User: The target is a putative Se/S carrier protein-like domain-containing protein from Carnobacteriaceae, possibly just one domain of it.

Target sequence: MINRQHYGILVFESSSAASQAEIKMTEKNWSCRLIPIPEQLSAGCGLVLQLSVGDLKEIKTFITKEAISCDGIYEVKVSKERKKTVSPWKQ

Starting minibinder, 88 residues: SPNEIEPRIRAFAQYLPGDQAAFLFSLFRNLDYSDEKGVQDFKDTLEDFADSLEEKGELSEETMNSAKASVAEMVRMIQEEGEAARHN

Modelled complex:
Amino acid sequence: MINRQHYGILVFESSSAASQAEIKMTEKNWSCRLIPIPEQLSAGCGLVLQLSVGDLKEIKTFITKEAISCDGIYEVKVSKERKKTVSPWKQ
Amino acid sequence: SPNEIEPRIRAFAQYLPGDQAAFLFSLFRNLDYSDEKGVQDFKDTLEDFADSLEEKGELSEETMNSAKASVAEMVRMIQEEGEAARHN
Repeated sequence: MINRQHYGILVFESSSAASQAEIKMTEKNWSCRLIPIPEQLSAGCGLVLQLSVGDLKEIKTFITKEAISCDGIYEVKVSKERKKTVSPWKQ
Repeated sequence: SPNEIEPRIRAFAQYLPGDQAAFLFSLFRNLDYSDEKGVQDFKDTLEDFADSLEEKGELSEETMNSAKASVAEMVRMIQEEGEAARHN
């Protein structure tokens, strides 16, 4: 299960692209879920792909090898007060 | 029962943007109650969407509290359906 207090997200050009990526990640047995785009990244209504932080290095290698277009990889931390901090993921 | 859950999903989804509402309905229609991971993922999705609505801050406190109560009830109903499906 993904840690809901500290997780990664992959942002794609559309919710459809996020859905397609979710299928591929699931086929590779990575835990992943579609969630709303964080307010800190966009006031929009799209979906992003939630993943475990510990899997992001392998996932980055995978999407690069498969030429899966990804608009960004971020790390999300949720405080005890339920405040989200969203920052670019750094290897 | 799933028949009692669907109207609650529809009511909650009316607060959601179109893409999110469509995704939630698709996930609900394909929910396999005997799949414990799938049931847990769906419950988590409901809570994520409620958290997103609360974070946006566009609903009144009263409406947001009602939406959160509805999510809590749906989560309970889905857990019960999942338990029933896995015991039979």

Where does the binder sit?

Reply: Its helices 2 and 3 cover a hydrophobic patch formed by the target's Leu34, Pro36 and Leu47, beside the loop carrying Gly44 and Cys45. Charged target residues lie around it: Arg4, Arg33, Glu39 and Lys84. All structures and binding outcomes here are computed estimates, with no measurement behind them. Each variant is compared with the template, the best binder so far.

User: What does Pro17Glu/Lys56Glu do?

Reply: Predicted affinity decreases. The binder's Lys56, on helix 3, forms a salt bridge with target Glu39 and a hydrogen bond to the Gly44 backbone. Glutamate loses both and brings like charges together, a likely cost. Binder loop position 17 rests against target Cys45 either way.

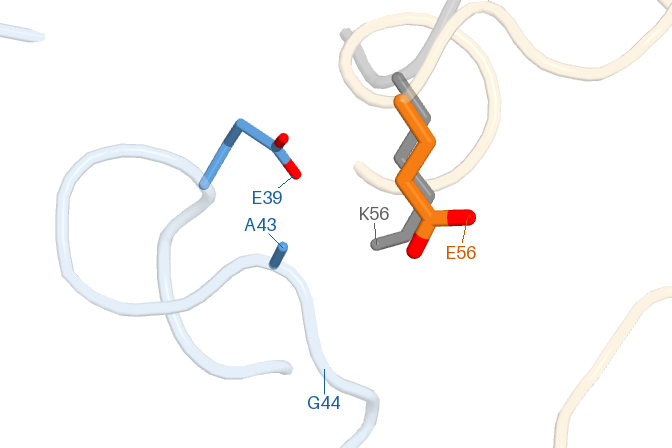
Lys56Glu near target Glu39, Ala43 and Gly44, with the old side chain gray, the new one orange and target residues blue. These views use one predicted model apiece and draw its polar contacts as dashes; the description keeps to bonds found in a majority of the models.

User: And Asp19Asn/Glu54Pro?

Reply: The calculation disfavors it. On helix 2, Asn19 trades aspartate's hydrogen bond to target Ser15 for one to the Cys45 backbone. Binder Glu54 has no steady target contact, but proline may distort helix 3, and binder Phe49 loses contact with target Leu47.

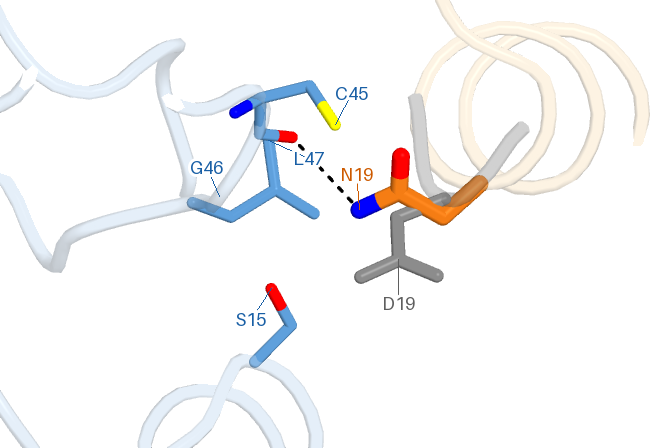
Asp19Asn with target Ser15, Cys45, Gly46 and Leu47.

User: What about Asp41Met/Asp51Glu?

Reply: This pair is inferior by the score. Both sit on helix 3 at the interface's edge. Position 41 only grazes the target before and after, while Glu51 gains a salt bridge with target Lys84. The contacts don't explain the decline.

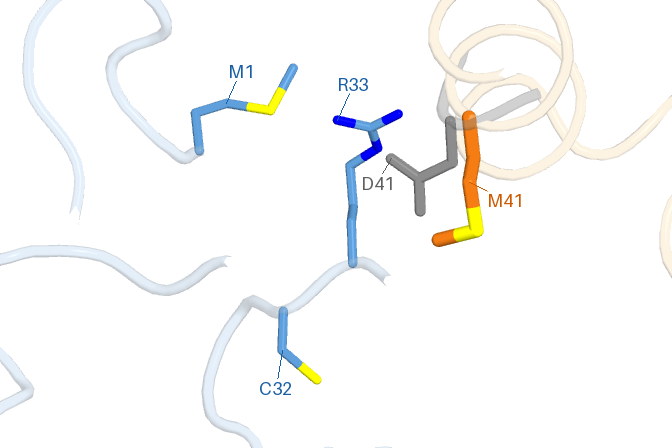
Asp41Met with target Met1, Cys32 and Arg33.

User: How does Pro2Ser/Pro17Lys fare?

Reply: Predicted affinity rises, and this variant becomes the template. Position 2, on helix 1, makes no steady target contact, and Lys17 lies against target Cys45 as proline did. Binder Gln20 shifts its packing from target Pro36 to Cys45, and binder Lys56 adds a hydrogen bond to the Ala43 backbone. A closer fit to that loop may explain the gain, though neither substitution is tested alone.

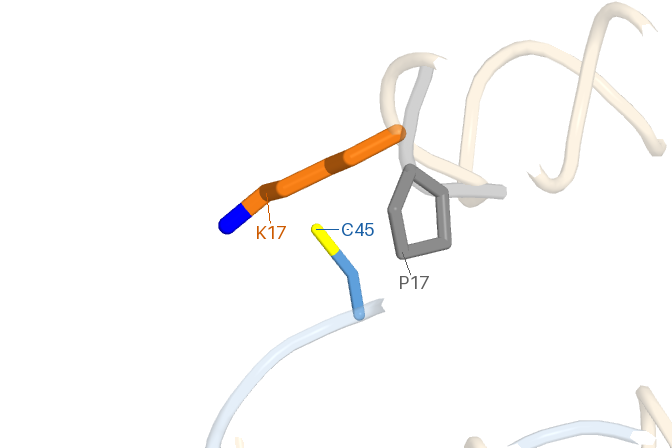
Pro17Lys beside target Cys45.

User: What happens with Asp48Val/Lys56Ile?

Reply: Predicted affinity falls sharply, and no reliable binding arrangement emerges. In the template, Asp48 on helix 3 pairs with both target Arg4 and Arg33, while Lys56 holds Glu39 and the neighboring loop. Hydrocarbon side chains can supply none of these polar bonds, which plausibly explains the collapse.

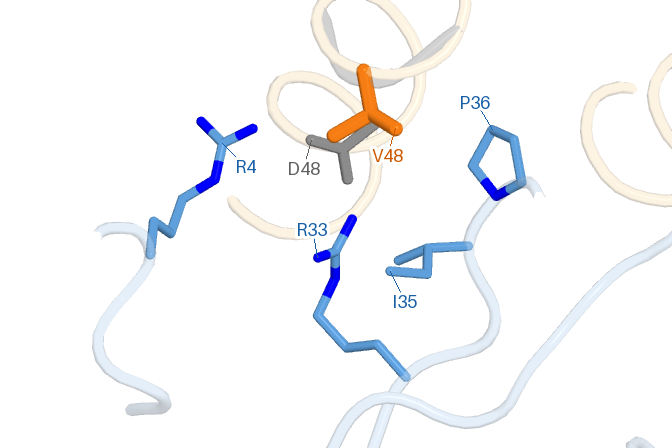
Asp48Val, laid onto the template's pose, with target Arg4, Arg33, Ile35 and Pro36.

User: And Gln20Ile/Lys56Leu?

Reply: It is strongly disfavored by the calculation. Gln20, on helix 2, hydrogen-bonds to the backbone of target Cys45 and Gly46; isoleucine only presses against Gly46 and Leu47. Leu56 gives up lysine's polar bonds, and binder Glu47 loses its salt bridge to target Arg4. Nonpolar contact seems a poor replacement along this loop.

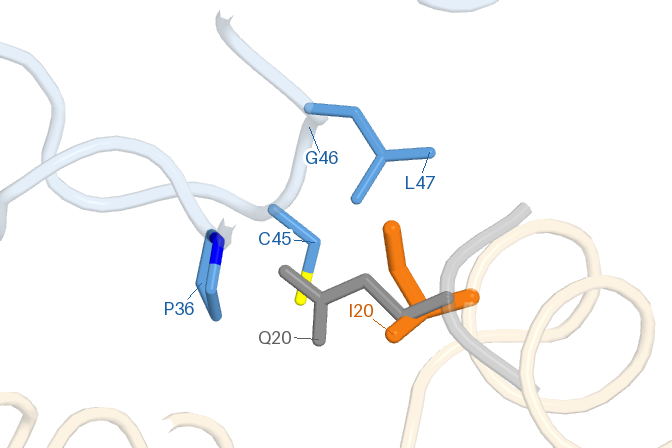
Gln20Ile with target Pro36, Cys45, Gly46 and Leu47.

User: What comes of Phe49His/Lys56Glu?

Reply: The pair is predicted to be very damaging, leaving the binder's placement uncertain. Phe49, on helix 3, covers target Pro36 and Leu47, a surface that probably suits polar histidine less well. The charge reversal at 56 also removes the partner for target Glu39.

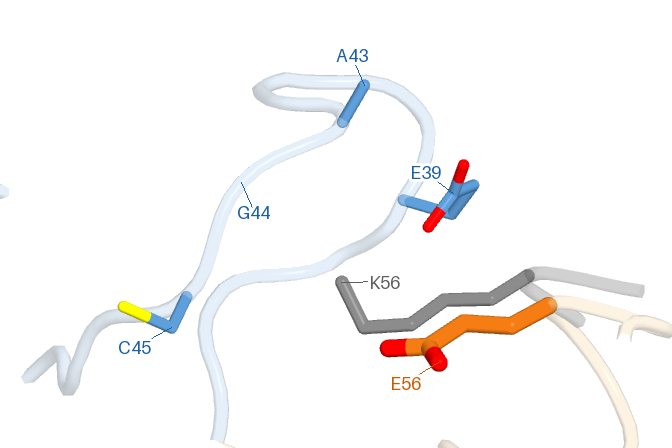
Lys56Glu with target Glu39, Ala43, Gly44 and Cys45.

User: How about Phe49Leu/Ser52Phe?

Reply: Predicted affinity decreases. Leu49 keeps target Pro36 but no longer reaches Leu47. A helical turn away, Phe52 retains serine's contact with Pro36 and adds Cys45, and binder Asp48 now meets Pro36 too. The ring may be too bulky there, but the contacts give no clear cause.

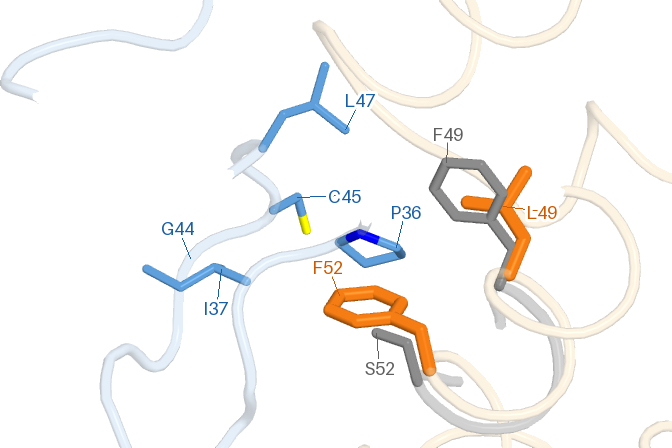
Ser52Phe and Phe49Leu with target Pro36, Ile37, Gly44, Cys45 and Leu47.

User: What does Thr45Val/Phe49Met give?

Reply: It is far inferior by the score, with no dependable model of the complex. Thr45, on helix 3, hydrogen-bonds to target Arg33, and valine has a similar shape without the hydroxyl. Methionine replaces the ring over target Pro36 and Leu47. This variant cannot separate the two effects.

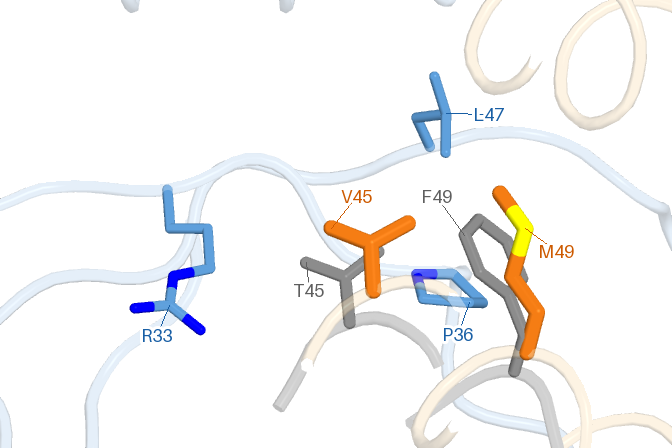
Phe49Met and Thr45Val with target Arg33, Pro36 and Leu47.

User: And Asp48Met/Glu55Gln?

Reply: Predicted affinity falls steeply. Helix 3 loses Asp48's salt bridges to target Arg4 and Arg33, and Glu55's to Lys84. The binder is modelled in a different position, with Met48 against target Gly72, Ile73, Tyr74 and Pro88. Those charge pairs probably help hold it at the original site.

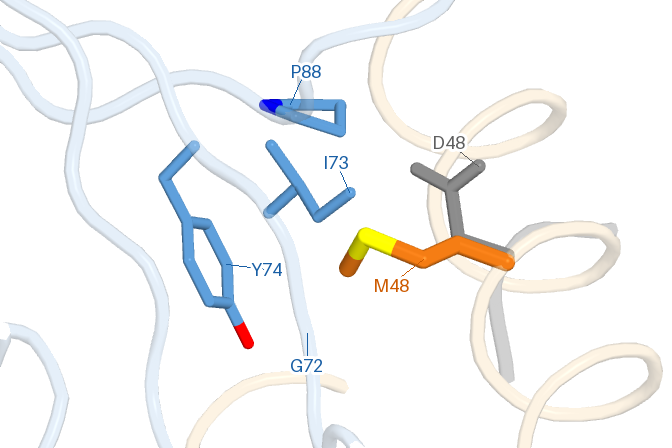
Asp48Met, with the old binder laid onto the new pose, near target Gly72, Ile73, Tyr74 and Pro88.

User: What is the result of Lys17Asp/Gln20Glu?

Reply: The calculation disfavors this variant. Asp17 still touches target Cys45, but Glu20 loses glutamine's backbone hydrogen bonds, perhaps because a carboxylate cannot donate one. Binder Lys56 also lets go of target Glu39, Ala43 and Gly44, suggesting that the grip on the whole loop loosens.

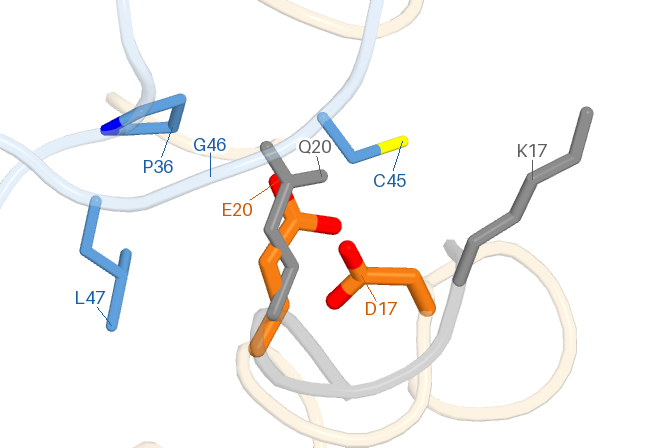
Gln20Glu and Lys17Asp with target Pro36, Cys45, Gly46 and Leu47.

User: How does Glu55Met/Lys56Arg compare?

Reply: It is inferior by the score. Met55 gives up the salt bridge and packing with target Lys84. Arg56 stays positive, yet only brushes target Glu39 and makes neither of lysine's backbone hydrogen bonds. Side-chain shape may therefore matter alongside charge.

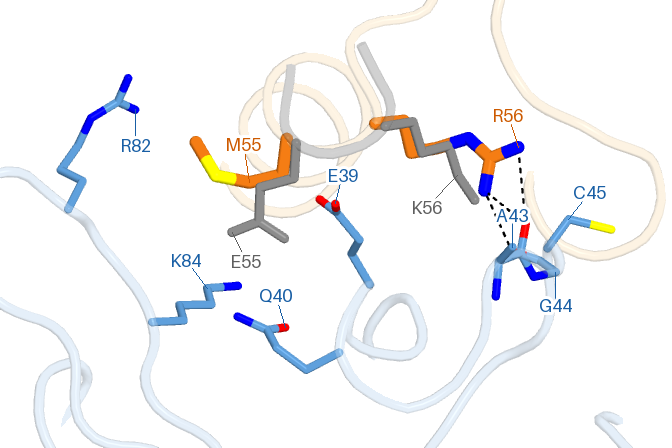
Lys56Arg and Glu55Met with target Glu39, Gln40, Ala43, Gly44, Cys45, Arg82 and Lys84.

User: And Gln20Trp/Ser52Met?

Reply: Predicted affinity decreases greatly. Trp20 keeps the backbone hydrogen bonds to target Cys45 and Gly46 and spreads onto Pro36, Gly44 and Leu47, while Met52 meets Pro36 as serine did. Binder Lys56 loses its bond to target Gly44. Crowding is possible, but the contacts hardly account for so large a drop.

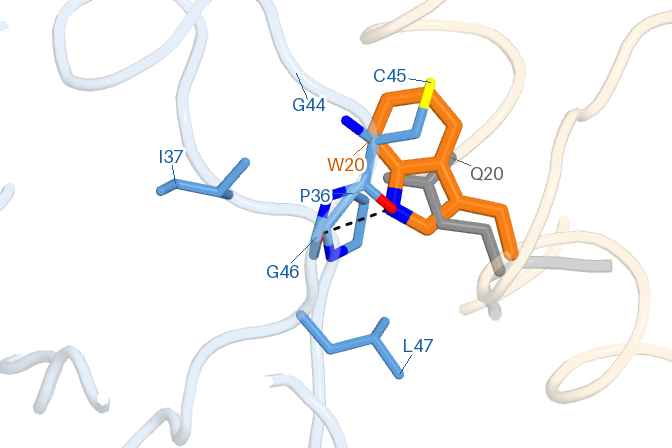
Gln20Trp with target Pro36, Ile37, Gly44, Cys45, Gly46 and Leu47.

User: What about Lys17Glu/Asp48Ser?

Reply: It is predicted to be severely damaging, and the binder finds no convincing placement. Position 17 turns acidic beside target Cys45, and serine, though polar, lacks the charge that pairs Asp48 with target Arg4 and Arg33. All three replacements of Asp48 accompany large losses, suggesting an anchor, although each comes with a second substitution.

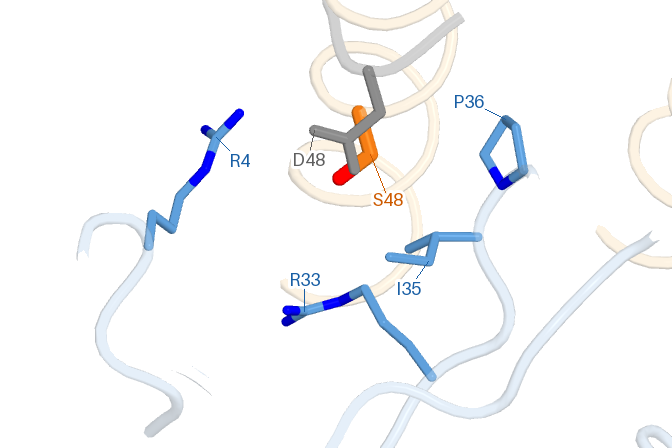
Asp48Ser with target Arg4, Arg33, Ile35 and Pro36.

User: How does Phe23Arg/Lys37Glu do?

Reply: Predicted affinity falls. On helix 2, Arg23 keeps phenylalanine's contacts with target Leu34 and Leu47 and adds a salt bridge to Glu22, but a charge beside those leucines may be costly. Binder Gln20 loses its bond to target Gly46. On helix 3, position 37 goes from no steady contact to skimming target Met1.

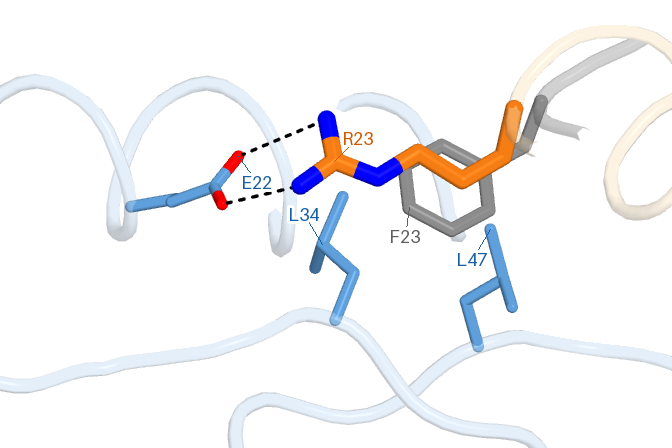
Phe23Arg with target Glu22, Leu34 and Leu47.

User: And Asp44Tyr/Phe49Met?

Reply: The calculation favors it, so both substitutions enter the template. On helix 3, Tyr44 loses aspartate's salt bridge with target Arg4 but still lies against it, as aromatic rings often do with arginine. Binder Glu47 and Asp48 continue to pair with that charge, perhaps making the lost bridge dispensable. Met49 keeps target Pro36 and releases Leu47, while binder Asp48 gains contact with Pro36.

Neither substitution can take sole credit. Since Met49 is compatible with a gain here, the Thr45Val/Phe49Met result may owe more to the missing hydroxyl.

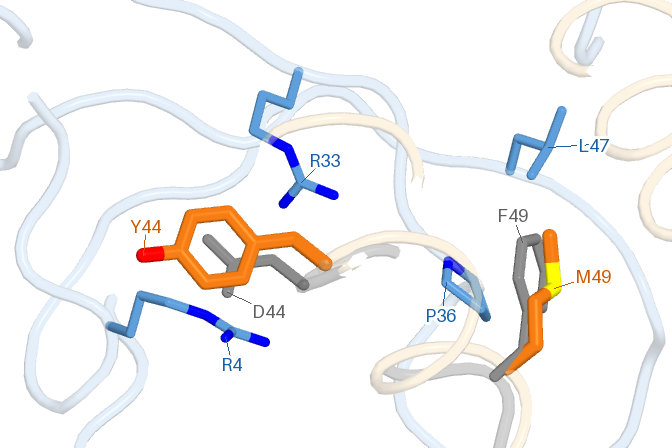
Asp44Tyr and Phe49Met with target Arg4, Arg33, Pro36 and Leu47.

User: Which design is best overall?

Reply: The one carrying Pro2Ser/Pro17Lys/Asp44Tyr/Phe49Met. It is far superior to the start by the score, with a confidently predicted interface, even though binder Lys68 sits near the like-charged target Arg82.

Final sequence: SSNEIEPRIRAFAQYLKGDQAAFLFSLFRNLDYSDEKGVQDFKYTLEDMADSLEEKGELSEETMNSAKASVAEMVRMIQEEGEAARHN

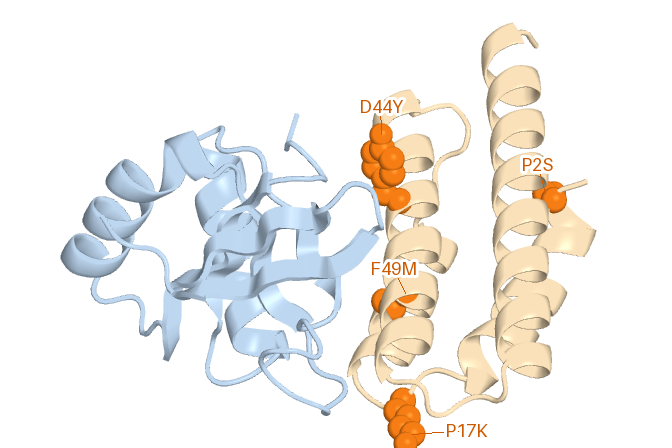
The whole final complex, with the target pale blue, the binder pale orange and side chains that differ from the start as orange spheres.

User: What does this target want from a binder?

Reply: The predictions favor a hydrophobic center ringed by matched polar groups, though paired substitutions make each preference an inference. At the center, binder Phe23 covers target Leu34 and Leu47, while Met49 and the small Ser52 meet Pro36. Around the target's arginines, they favor binder Asp48 bridging both, Glu47 and Tyr44 at Arg4, and Thr45's hydroxyl at Arg33.

Along the target loop, they favor binder Gln20 and Lys56 for backbone hydrogen bonds, with Lys56 also pairing with Glu39 and Lys17 resting on Cys45. Binder Asp19 at target Ser15 and Glu55 at target Lys84 complete the rim.

The calculations disfavor variants that remove the binder's charge at 48, replace Lys56 or Gln20, put acids at 17, add bulk at 52, bring charge to 23 or insert proline into helix 3. Extra contacts alone do not guarantee higher predicted affinity.